# Substitutions in a minibinder against a Synechococcales phosphoribosyltransferase

A loop tryptophan distinguished the site examined on this Synechococcales phosphoribosyltransferase, which also included a cluster of basic residues and proline-containing loops. The target was paired with a 78-residue minibinder. All complexes were modelled, and all binding outcomes were predicted rather than measured.

Target sequence: MVQTALWPDRRHAGRALAQQLSNWCGRPQALVVGLPRGGIVVAAEVARQLRLPLASWAVRKLAHPHAPELALGAMAPGGVLIWDEDNARSYGLDSPQRQRLELEQRQELERRQQLYGDPPLAALRHRPLLVVDDGVATGLTVRAALQSLRQAEPNALVLAVPVIDRRVAAAIRPQLDGLVALAEVDDLWAVGAWYQRFEPVSDREVLRLMAAGNGDRASSAATAPRKERSDPI

Starting binder: MTEEERIQALIRERLLGRYIPPPGADIVKVSVEVTDEEDGYDYVYEVETEDGDRYRLNFFYDKDDFDIILKNKKELER

This is the structural model for those sequences.
């Protein structure tokens, strides 16, 4: 089913999303965590509107080698690896094929972590984390990111996205302290279908947005908090 | 078959019909223009359905993300 786009682009969606997050504005120790690359565009706008620091958190899709539209798993920092076992088995990936894909994607994950300056897990401890992406279709990359970020023992872990598949939203909500979505939809298909313009986002654009939001890579956000705070979601 | 050609065939065969209203409409004409970009391949499809409706669909294959993105869709004059 083809749907009418809900937003002109990611920046407009980020502005709309921030309007639903006013209780986060200026929240002590809070950090907006964008999932690169497209999610950083939305996250940068949210961070700007809420006057919060911005960080990235690298994630990688594990896609079928000959059918990139088939997401079979995901990878995130902290040794997180998720396979959709039913689909991976159904599409015939044997152990050596999985290992090769894992190696390739781990290399790219590490490249992105270094290039974008992802904070170390220790810097996230006790912080309220507002995780932002441009949309959630299968949920594999978001699940990997959330599992990864949980290792830091954040004060709160909230997901905010413009659009999410309704079934996926229900499935991931137990892993979250909160979920804010502008639209929960049936049969999402592809995130880009909900935007008029959904341009690919380059490493250069990510770096530009990170620099504009925080100076160089949210360096103030990397400082561990001295006090624990108990704030509502 | 090159990576570009493989992705083009995949879009034509598995994705194109999903984005033409109504989904599954019979396509009677298809053309594509492919441009090499720094980070991938840009595919501009022009499609005509059996009912005479025409669309332009712009896909991008992102080599870094191993992902096919629908950048935009536009209905064209008949």

Each variant was built on and compared with the baseline, the best design up to that point. Residues belong to the binder unless identified as the target's.

## Strand 4 and its surroundings

Aspartate 39 to asparagine was paired with phenylalanine 66 to glutamine. Asp39 had no stable contact, while Phe66 lay against target Ala63, Pro65 and Pro68. Once both were introduced, the predicted interaction strengthened, and this variant became the baseline. Gln66 hydrogen-bonded to target Gln105, and Asn72 to the backbone of target Gln196. These polar pairings may have helped, although neither substitution was tested alone.

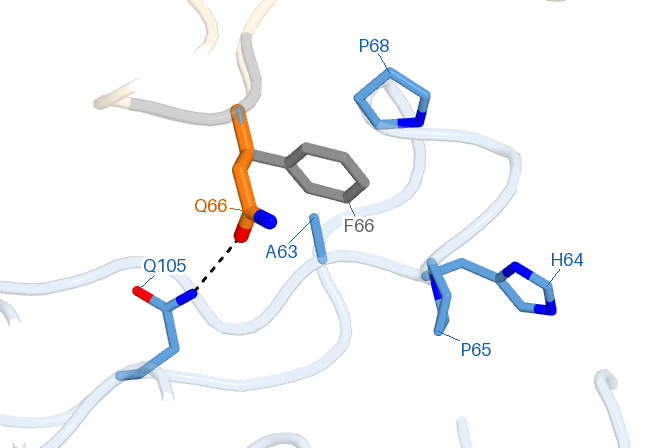
Phenylalanine 66 to glutamine near target Ala63, Pro65, Pro68 and Gln105, with the old side chain gray, the new one orange and target residues blue. In every panel, a dashed line is a polar contact in that particular model; a bond that most other predictions lack is treated as absent in the text.

Leucine 10 to phenylalanine accompanied isoleucine 69 to valine. Leu10 had touched target Ala67 and Glu69, and Ile69 target Phe198 and Pro200. Evaluating the pair suggested far poorer predicted binding, and it was discarded. Phe10 kept only target Glu69, Val69 kept only target Phe198, and Leu70 left target Ala193. The ring may have fitted poorly, or valine may have been too short.

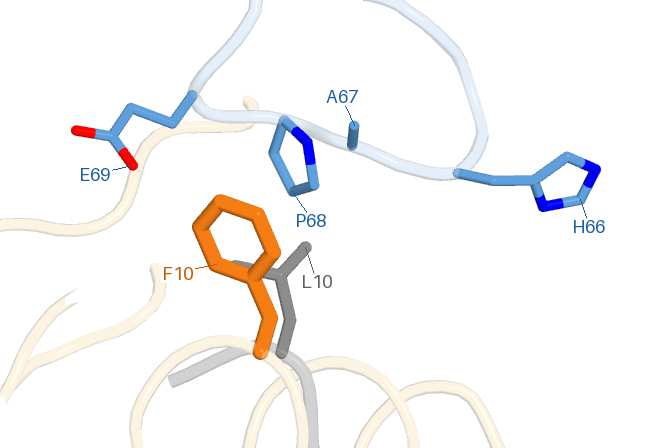
Leucine 10 to phenylalanine beside target His66 through Glu69.

Aspartate 65 to glutamine was combined with lysine 71 to tyrosine. Asp65 had formed salt bridges with target Arg37, Arg60 and Arg112. Lys71 had lain along target Phe198 and Pro200, with a backbone hydrogen bond to the former and a salt bridge to target Glu199. The effect on modelled engagement was a large reduction. The binder could not be placed reliably, plausibly because complementary charges had been removed at both positions.

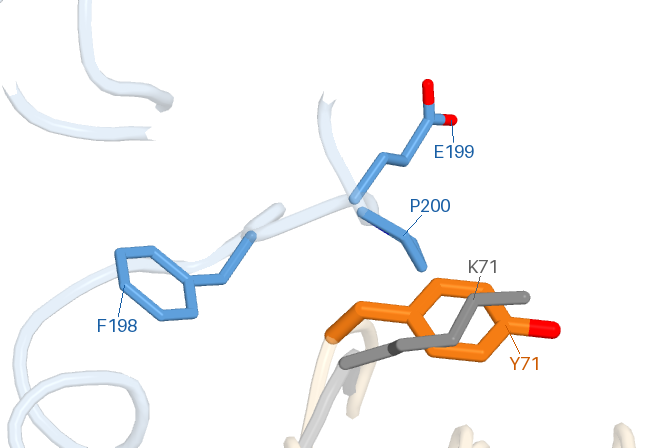
Lysine 71 to tyrosine with target Phe198, Glu199 and Pro200.

## Helix 1 and the loops

Arginine 14 to tyrosine came with leucine 70 to arginine. Arg14 had formed a salt bridge with target Glu69, and Leu70 had rested on target Ala193. With these in place, the predicted interaction weakened greatly, and no dependable arrangement emerged. Losing the ion pair or bringing a charge to a nonpolar contact could have been responsible.

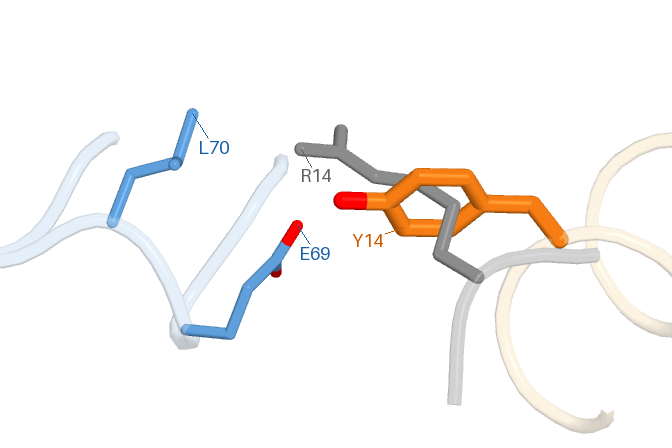
Arginine 14 to tyrosine near target Glu69 and target Leu70, with the variant superimposed on the earlier pose.

The next variant joined arginine 18 to lysine, tyrosine 19 to phenylalanine and aspartate 64 to leucine. Arg18 had touched target Trp189, and Tyr19 target Ala190 and Ala193. Asp64 had paired with target Arg37 and bonded through its backbone to target Arg60. Modelling suggested better binding, and all three were carried forward. Lys18 retained the tryptophan contact and Phe19 added one, while Leu64 kept only the backbone bond. Fuller packing around target Trp189 possibly outweighed the lost salt bridge.

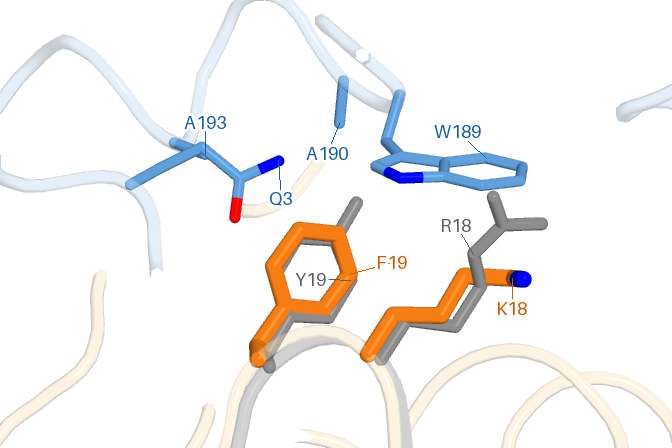
Tyrosine 19 to phenylalanine and arginine 18 to lysine near target Trp189, Ala190 and Ala193.

Isoleucine 7 to tyrosine, isoleucine 11 to glycine and asparagine 72 to threonine followed. Ile7 had contacted target Pro68, Ile11 had no regular partner, and Asn72 had bonded to the backbone of target Gln196. Predicted engagement was reduced relative to the baseline. Tyr7 reached target His66 and Pro68, but Thr72 only grazed the target, and Leu10, Phe19 and Lys71 lost some packing. The missing hydrogen bond, or a helix loosened by glycine, may have been the cause.

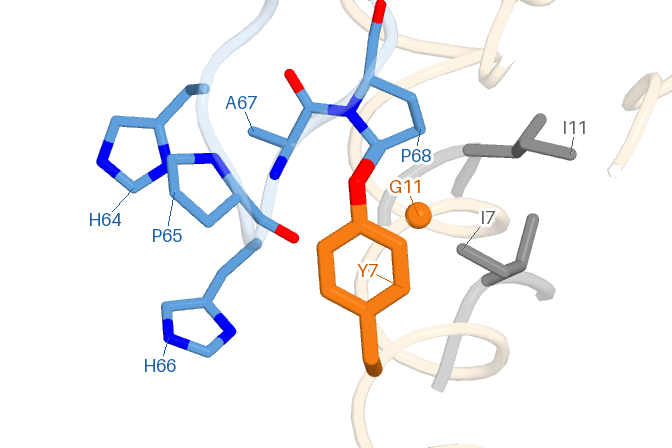
Isoleucine 7 to tyrosine and isoleucine 11 to glycine near target His64 through Pro68, with the old binder superimposed on the new pose.

## Strand 3 and the flanking contacts

Aspartate 62 to glutamate was paired with glutamine 66 to tyrosine. Asp62 had formed a salt bridge with target Arg37, and Gln66 hydrogen bonds with target Lys61 and Gln105. After these substitutions, the predicted interaction persisted about unaltered, and the baseline stood. Glu62 preserved the bridge and touched target Pro200, while Tyr66 packed and hydrogen-bonded along target Ala63 through Pro68. Those gains were perhaps offset as Asp65 approached the like-charged target Glu108 and Leu64 lost its backbone bond.

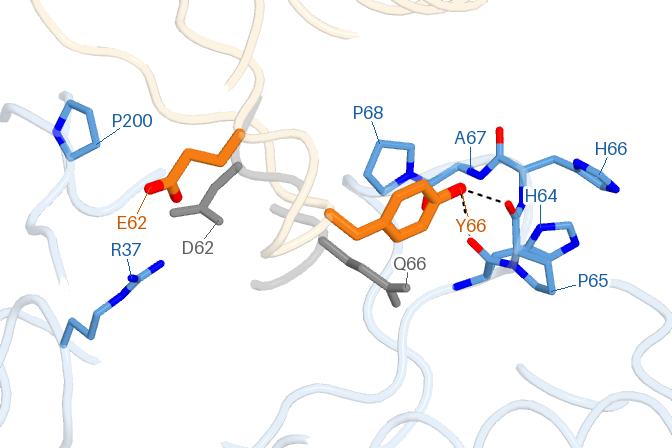
Glutamine 66 to tyrosine and aspartate 62 to glutamate with target Arg37, His64 through Pro68, and Pro200.

Arginine 14 to glutamate and phenylalanine 60 to methionine replaced partners of target Glu69 and Pro200, respectively. Computation suggested much poorer binding. Met60 still met the proline, but Glu14 held no contact, and Lys18 left target Trp189. Repulsion between Glu14 and target Glu69 may have contributed, as may the loss of the ring.

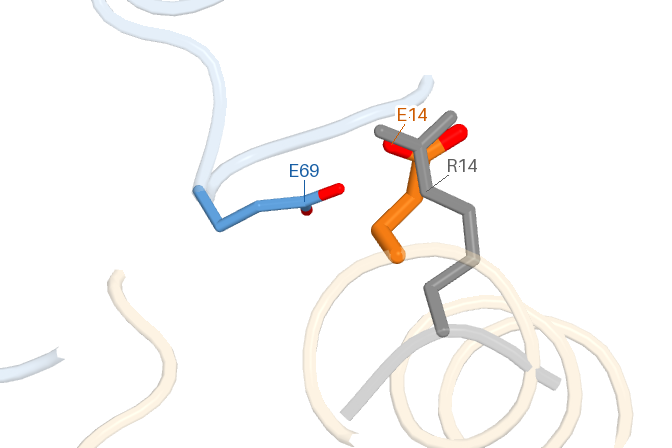
Arginine 14 to glutamate with target Glu69.

Arginine 14 to lysine and phenylalanine 60 to valine altered the same contacts, alongside glutamine 66 to tryptophan at the partner of target Lys61 and Gln105. Modelled engagement fell far below the baseline. Val60 stayed on target Pro200 and Trp66 met target Ala63, Pro65 and Leu101, but Lys14 scarcely reached target Glu69, and Phe19 lost its packing. A positive charge at position 14 was apparently insufficient in this combination.

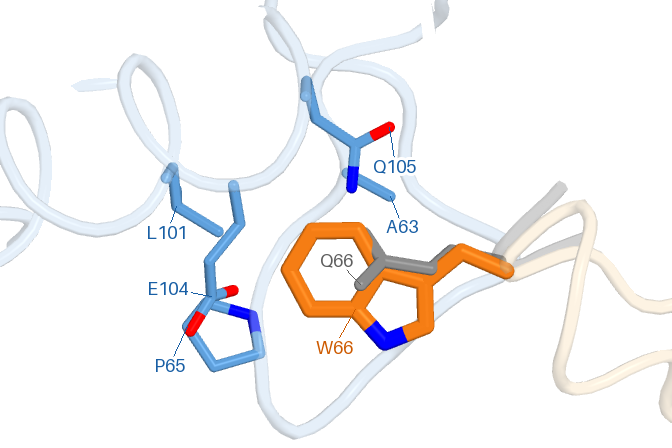
Glutamine 66 to tryptophan among target Ala63, Pro65, Leu101 and Gln105.

Lysine 18 to alanine, phenylalanine 19 to tryptophan and tyrosine 61 to valine were made together. Lys18 and Phe19 had shared target Trp189, and Tyr61 had touched target Pro68. Once these were introduced, the predicted interaction weakened sharply. The binder shifted, leaving Val61 on target Pro68 and Glu69, Ala18 in marginal contact, Trp19 disengaged and Arg14 without its salt bridge. Disrupted packing around target Trp189 was a plausible cause.

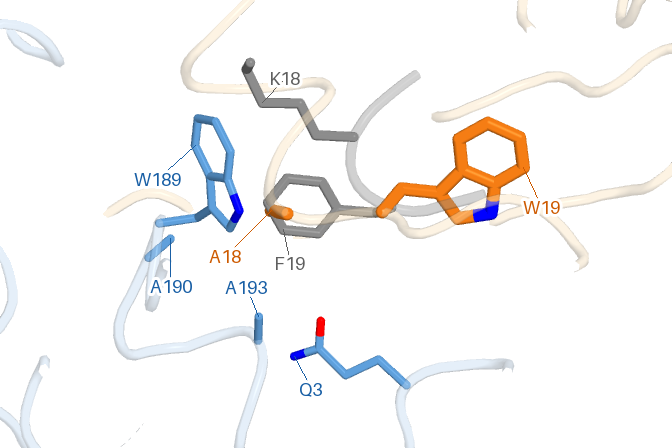
Phenylalanine 19 to tryptophan and lysine 18 to alanine near target Trp189, Ala190 and Ala193.

Glutamate 38 to leucine, at a loop position with no lasting contact, accompanied phenylalanine 60 to leucine, opposite target Pro200. Assessment suggested far poorer predicted binding, with no trustworthy placement. Together with the methionine and valine variants, this pointed to a preference for an aromatic face against the proline, although position 60 was never changed alone.

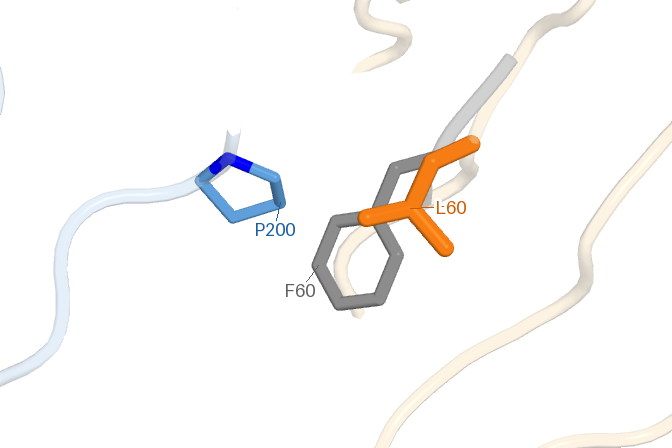
Phenylalanine 60 to leucine with target Pro200.

## The nonpolar contacts of helix 1 and the sheet

Leucine 10 to asparagine was combined with isoleucine 69 to threonine. Leu10 had lain against target Ala67 and Glu69, and Ile69 across target Phe198 and Pro200. The effect on predicted engagement was a steep decline. Asn10 bonded to the backbone of target His66, while Thr69, like valine earlier, kept only target Phe198. The new hydrogen bond apparently did not compensate for the lost packing.

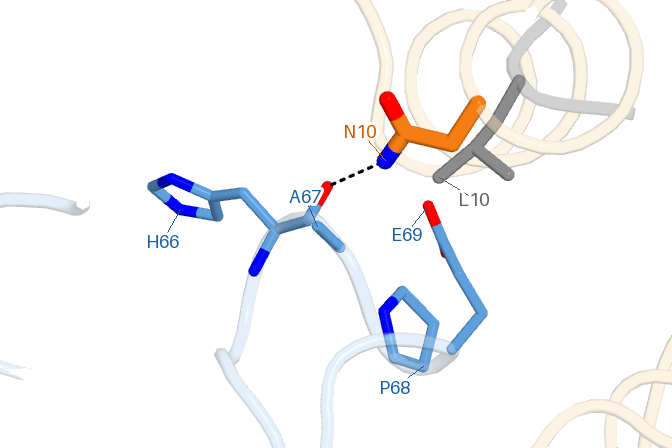
Leucine 10 to asparagine beside target His66 through Glu69.

Isoleucine 69 to leucine, again opposite target Phe198 and Pro200, came with leucine 70 to phenylalanine, opposite target Ala193. With both introduced, the predicted interaction remained comparable, and neither was adopted. Both positions kept their partners, though Asn72 lost its hydrogen bond. Leucine seemed to supply the reach that valine and threonine had lacked.

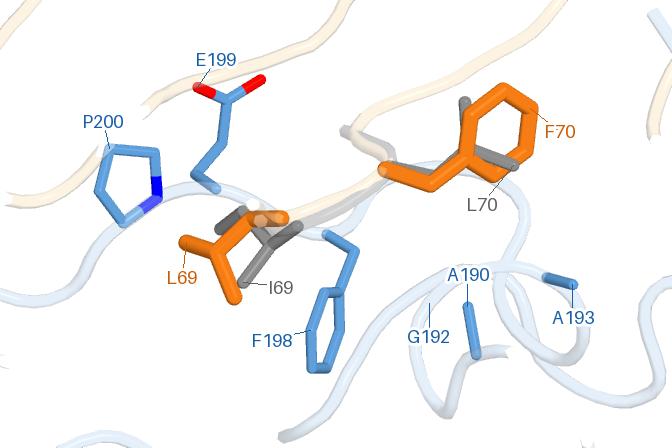
Isoleucine 69 to leucine and leucine 70 to phenylalanine near target Ala193, Phe198 and Pro200.

Isoleucine 7 to tyrosine recurred, now with proline 23 to glutamine. Ile7 had touched target Pro68, while Pro23 had no persistent contact. Modelling suggested better binding, and this variant became the baseline. Tyr7 stayed on the proline, and Gln23 remained unengaged. Backbone hydrogen bonds appeared from Leu15 to target Trp189 and from Lys18 and Ile20 to target Gln3, while Phe19 and Leu64 gave up contacts. Removing Pro23 may have let its loop resettle, but neither substitution was isolated.

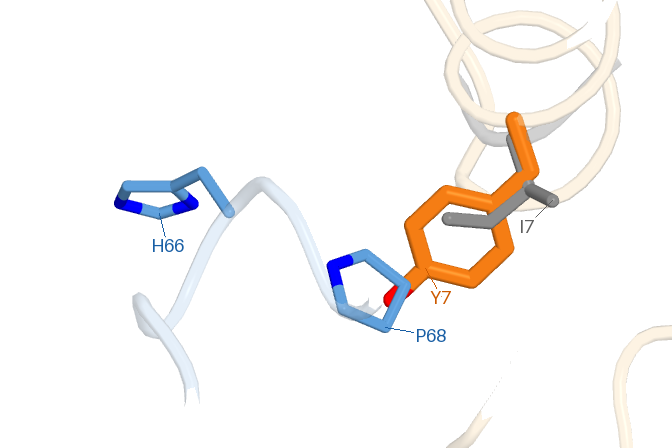
Isoleucine 7 to tyrosine with target His66 and Pro68.

Glutamine 8 to glycine accompanied phenylalanine 59 to isoleucine. Gln8 had no stable partner, and Phe59 had brushed target Trp189. Computed engagement was reduced relative to the baseline. Neither new residue held a contact, and Lys18 and Ile20 released target Gln3, despite hydrogen bonds gained elsewhere. The cause may have been indirect, through a more flexible helix or altered internal packing.

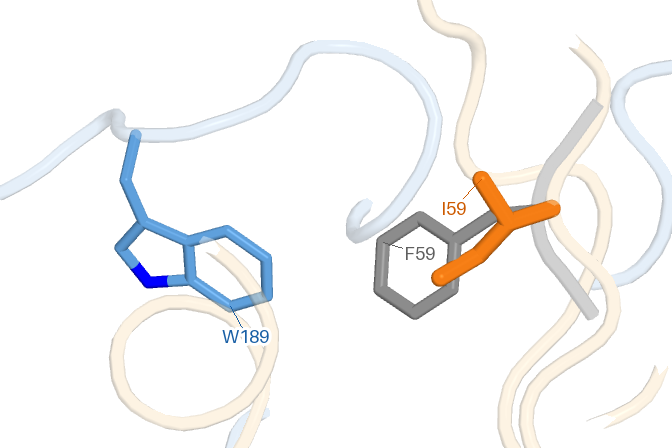
Phenylalanine 59 to isoleucine with target Trp189.

Phenylalanine 59 to isoleucine was also paired with asparagine 72 to threonine. The original residues had only skimmed target Trp189 and Gln196, respectively. Once both were replaced, the predicted interaction weakened greatly. Ile59 lacked a stable contact, Thr72 remained peripheral, and Leu15, Lys18 and Ile20 lost their backbone bonds to the target. The substituted residues' own contacts did not explain so large an effect, so Phe59 may have supported that segment.

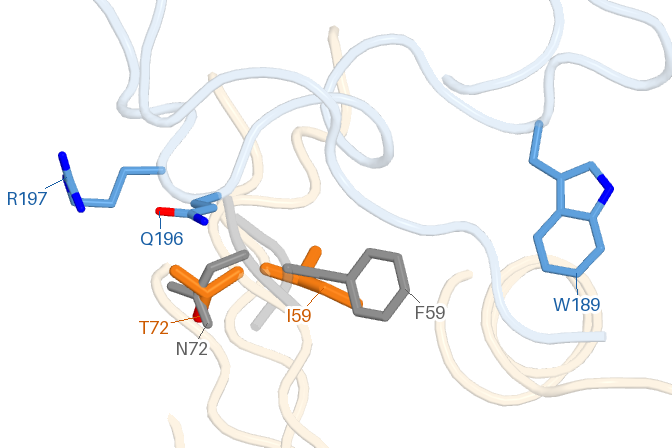
Asparagine 72 to threonine and phenylalanine 59 to isoleucine near target Trp189, Gln196 and Arg197.

## The whole interface

The best design overall carried Tyr7, Lys18, Phe19, Gln23, Asn39, Leu64 and Gln66. It was predicted to bind far better than the starting binder, and its interface was modelled with confidence.

Final binder: MTEEERYQALIRERLLGKFIPPQGADIVKVSVEVTDEENGYDYVYEVETEDGDRYRLNFFYDKLDQDIILKNKKELER

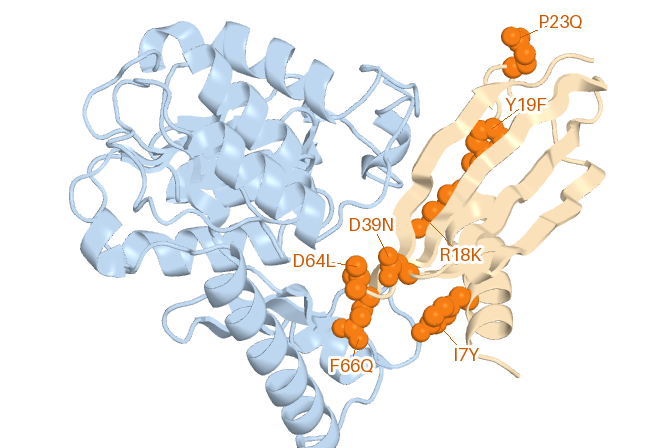
The final complex, with the target pale blue, the binder pale orange and side chains differing from the start as orange spheres.

Because substitutions always came in groups, individual preferences remained inferences. The predictions favored acidic side chains at binder positions 62 and 65 facing the target's arginines, with Asp67 and Lys71 opposite target Lys61 and Glu199. They favored aromatic rings at positions 7 and 61 against target Pro68 and at 60 against target Pro200, with isoleucine or leucine at 69. Lys18, Phe19 and a nonpolar residue at 70 suited the region of target Trp189, as Leu10 suited target Ala67. Position 66 accommodated glutamine or tyrosine.

Keeping Arg14 and Phe59 was also favored, although neither was among the final design's principal contacts. The predictions disfavored variants that put glycine in helix 1, tryptophan at 19 or threonine at 72, shortened the side chains at 60 or 69, or neutralized Asp65 and Lys71 together.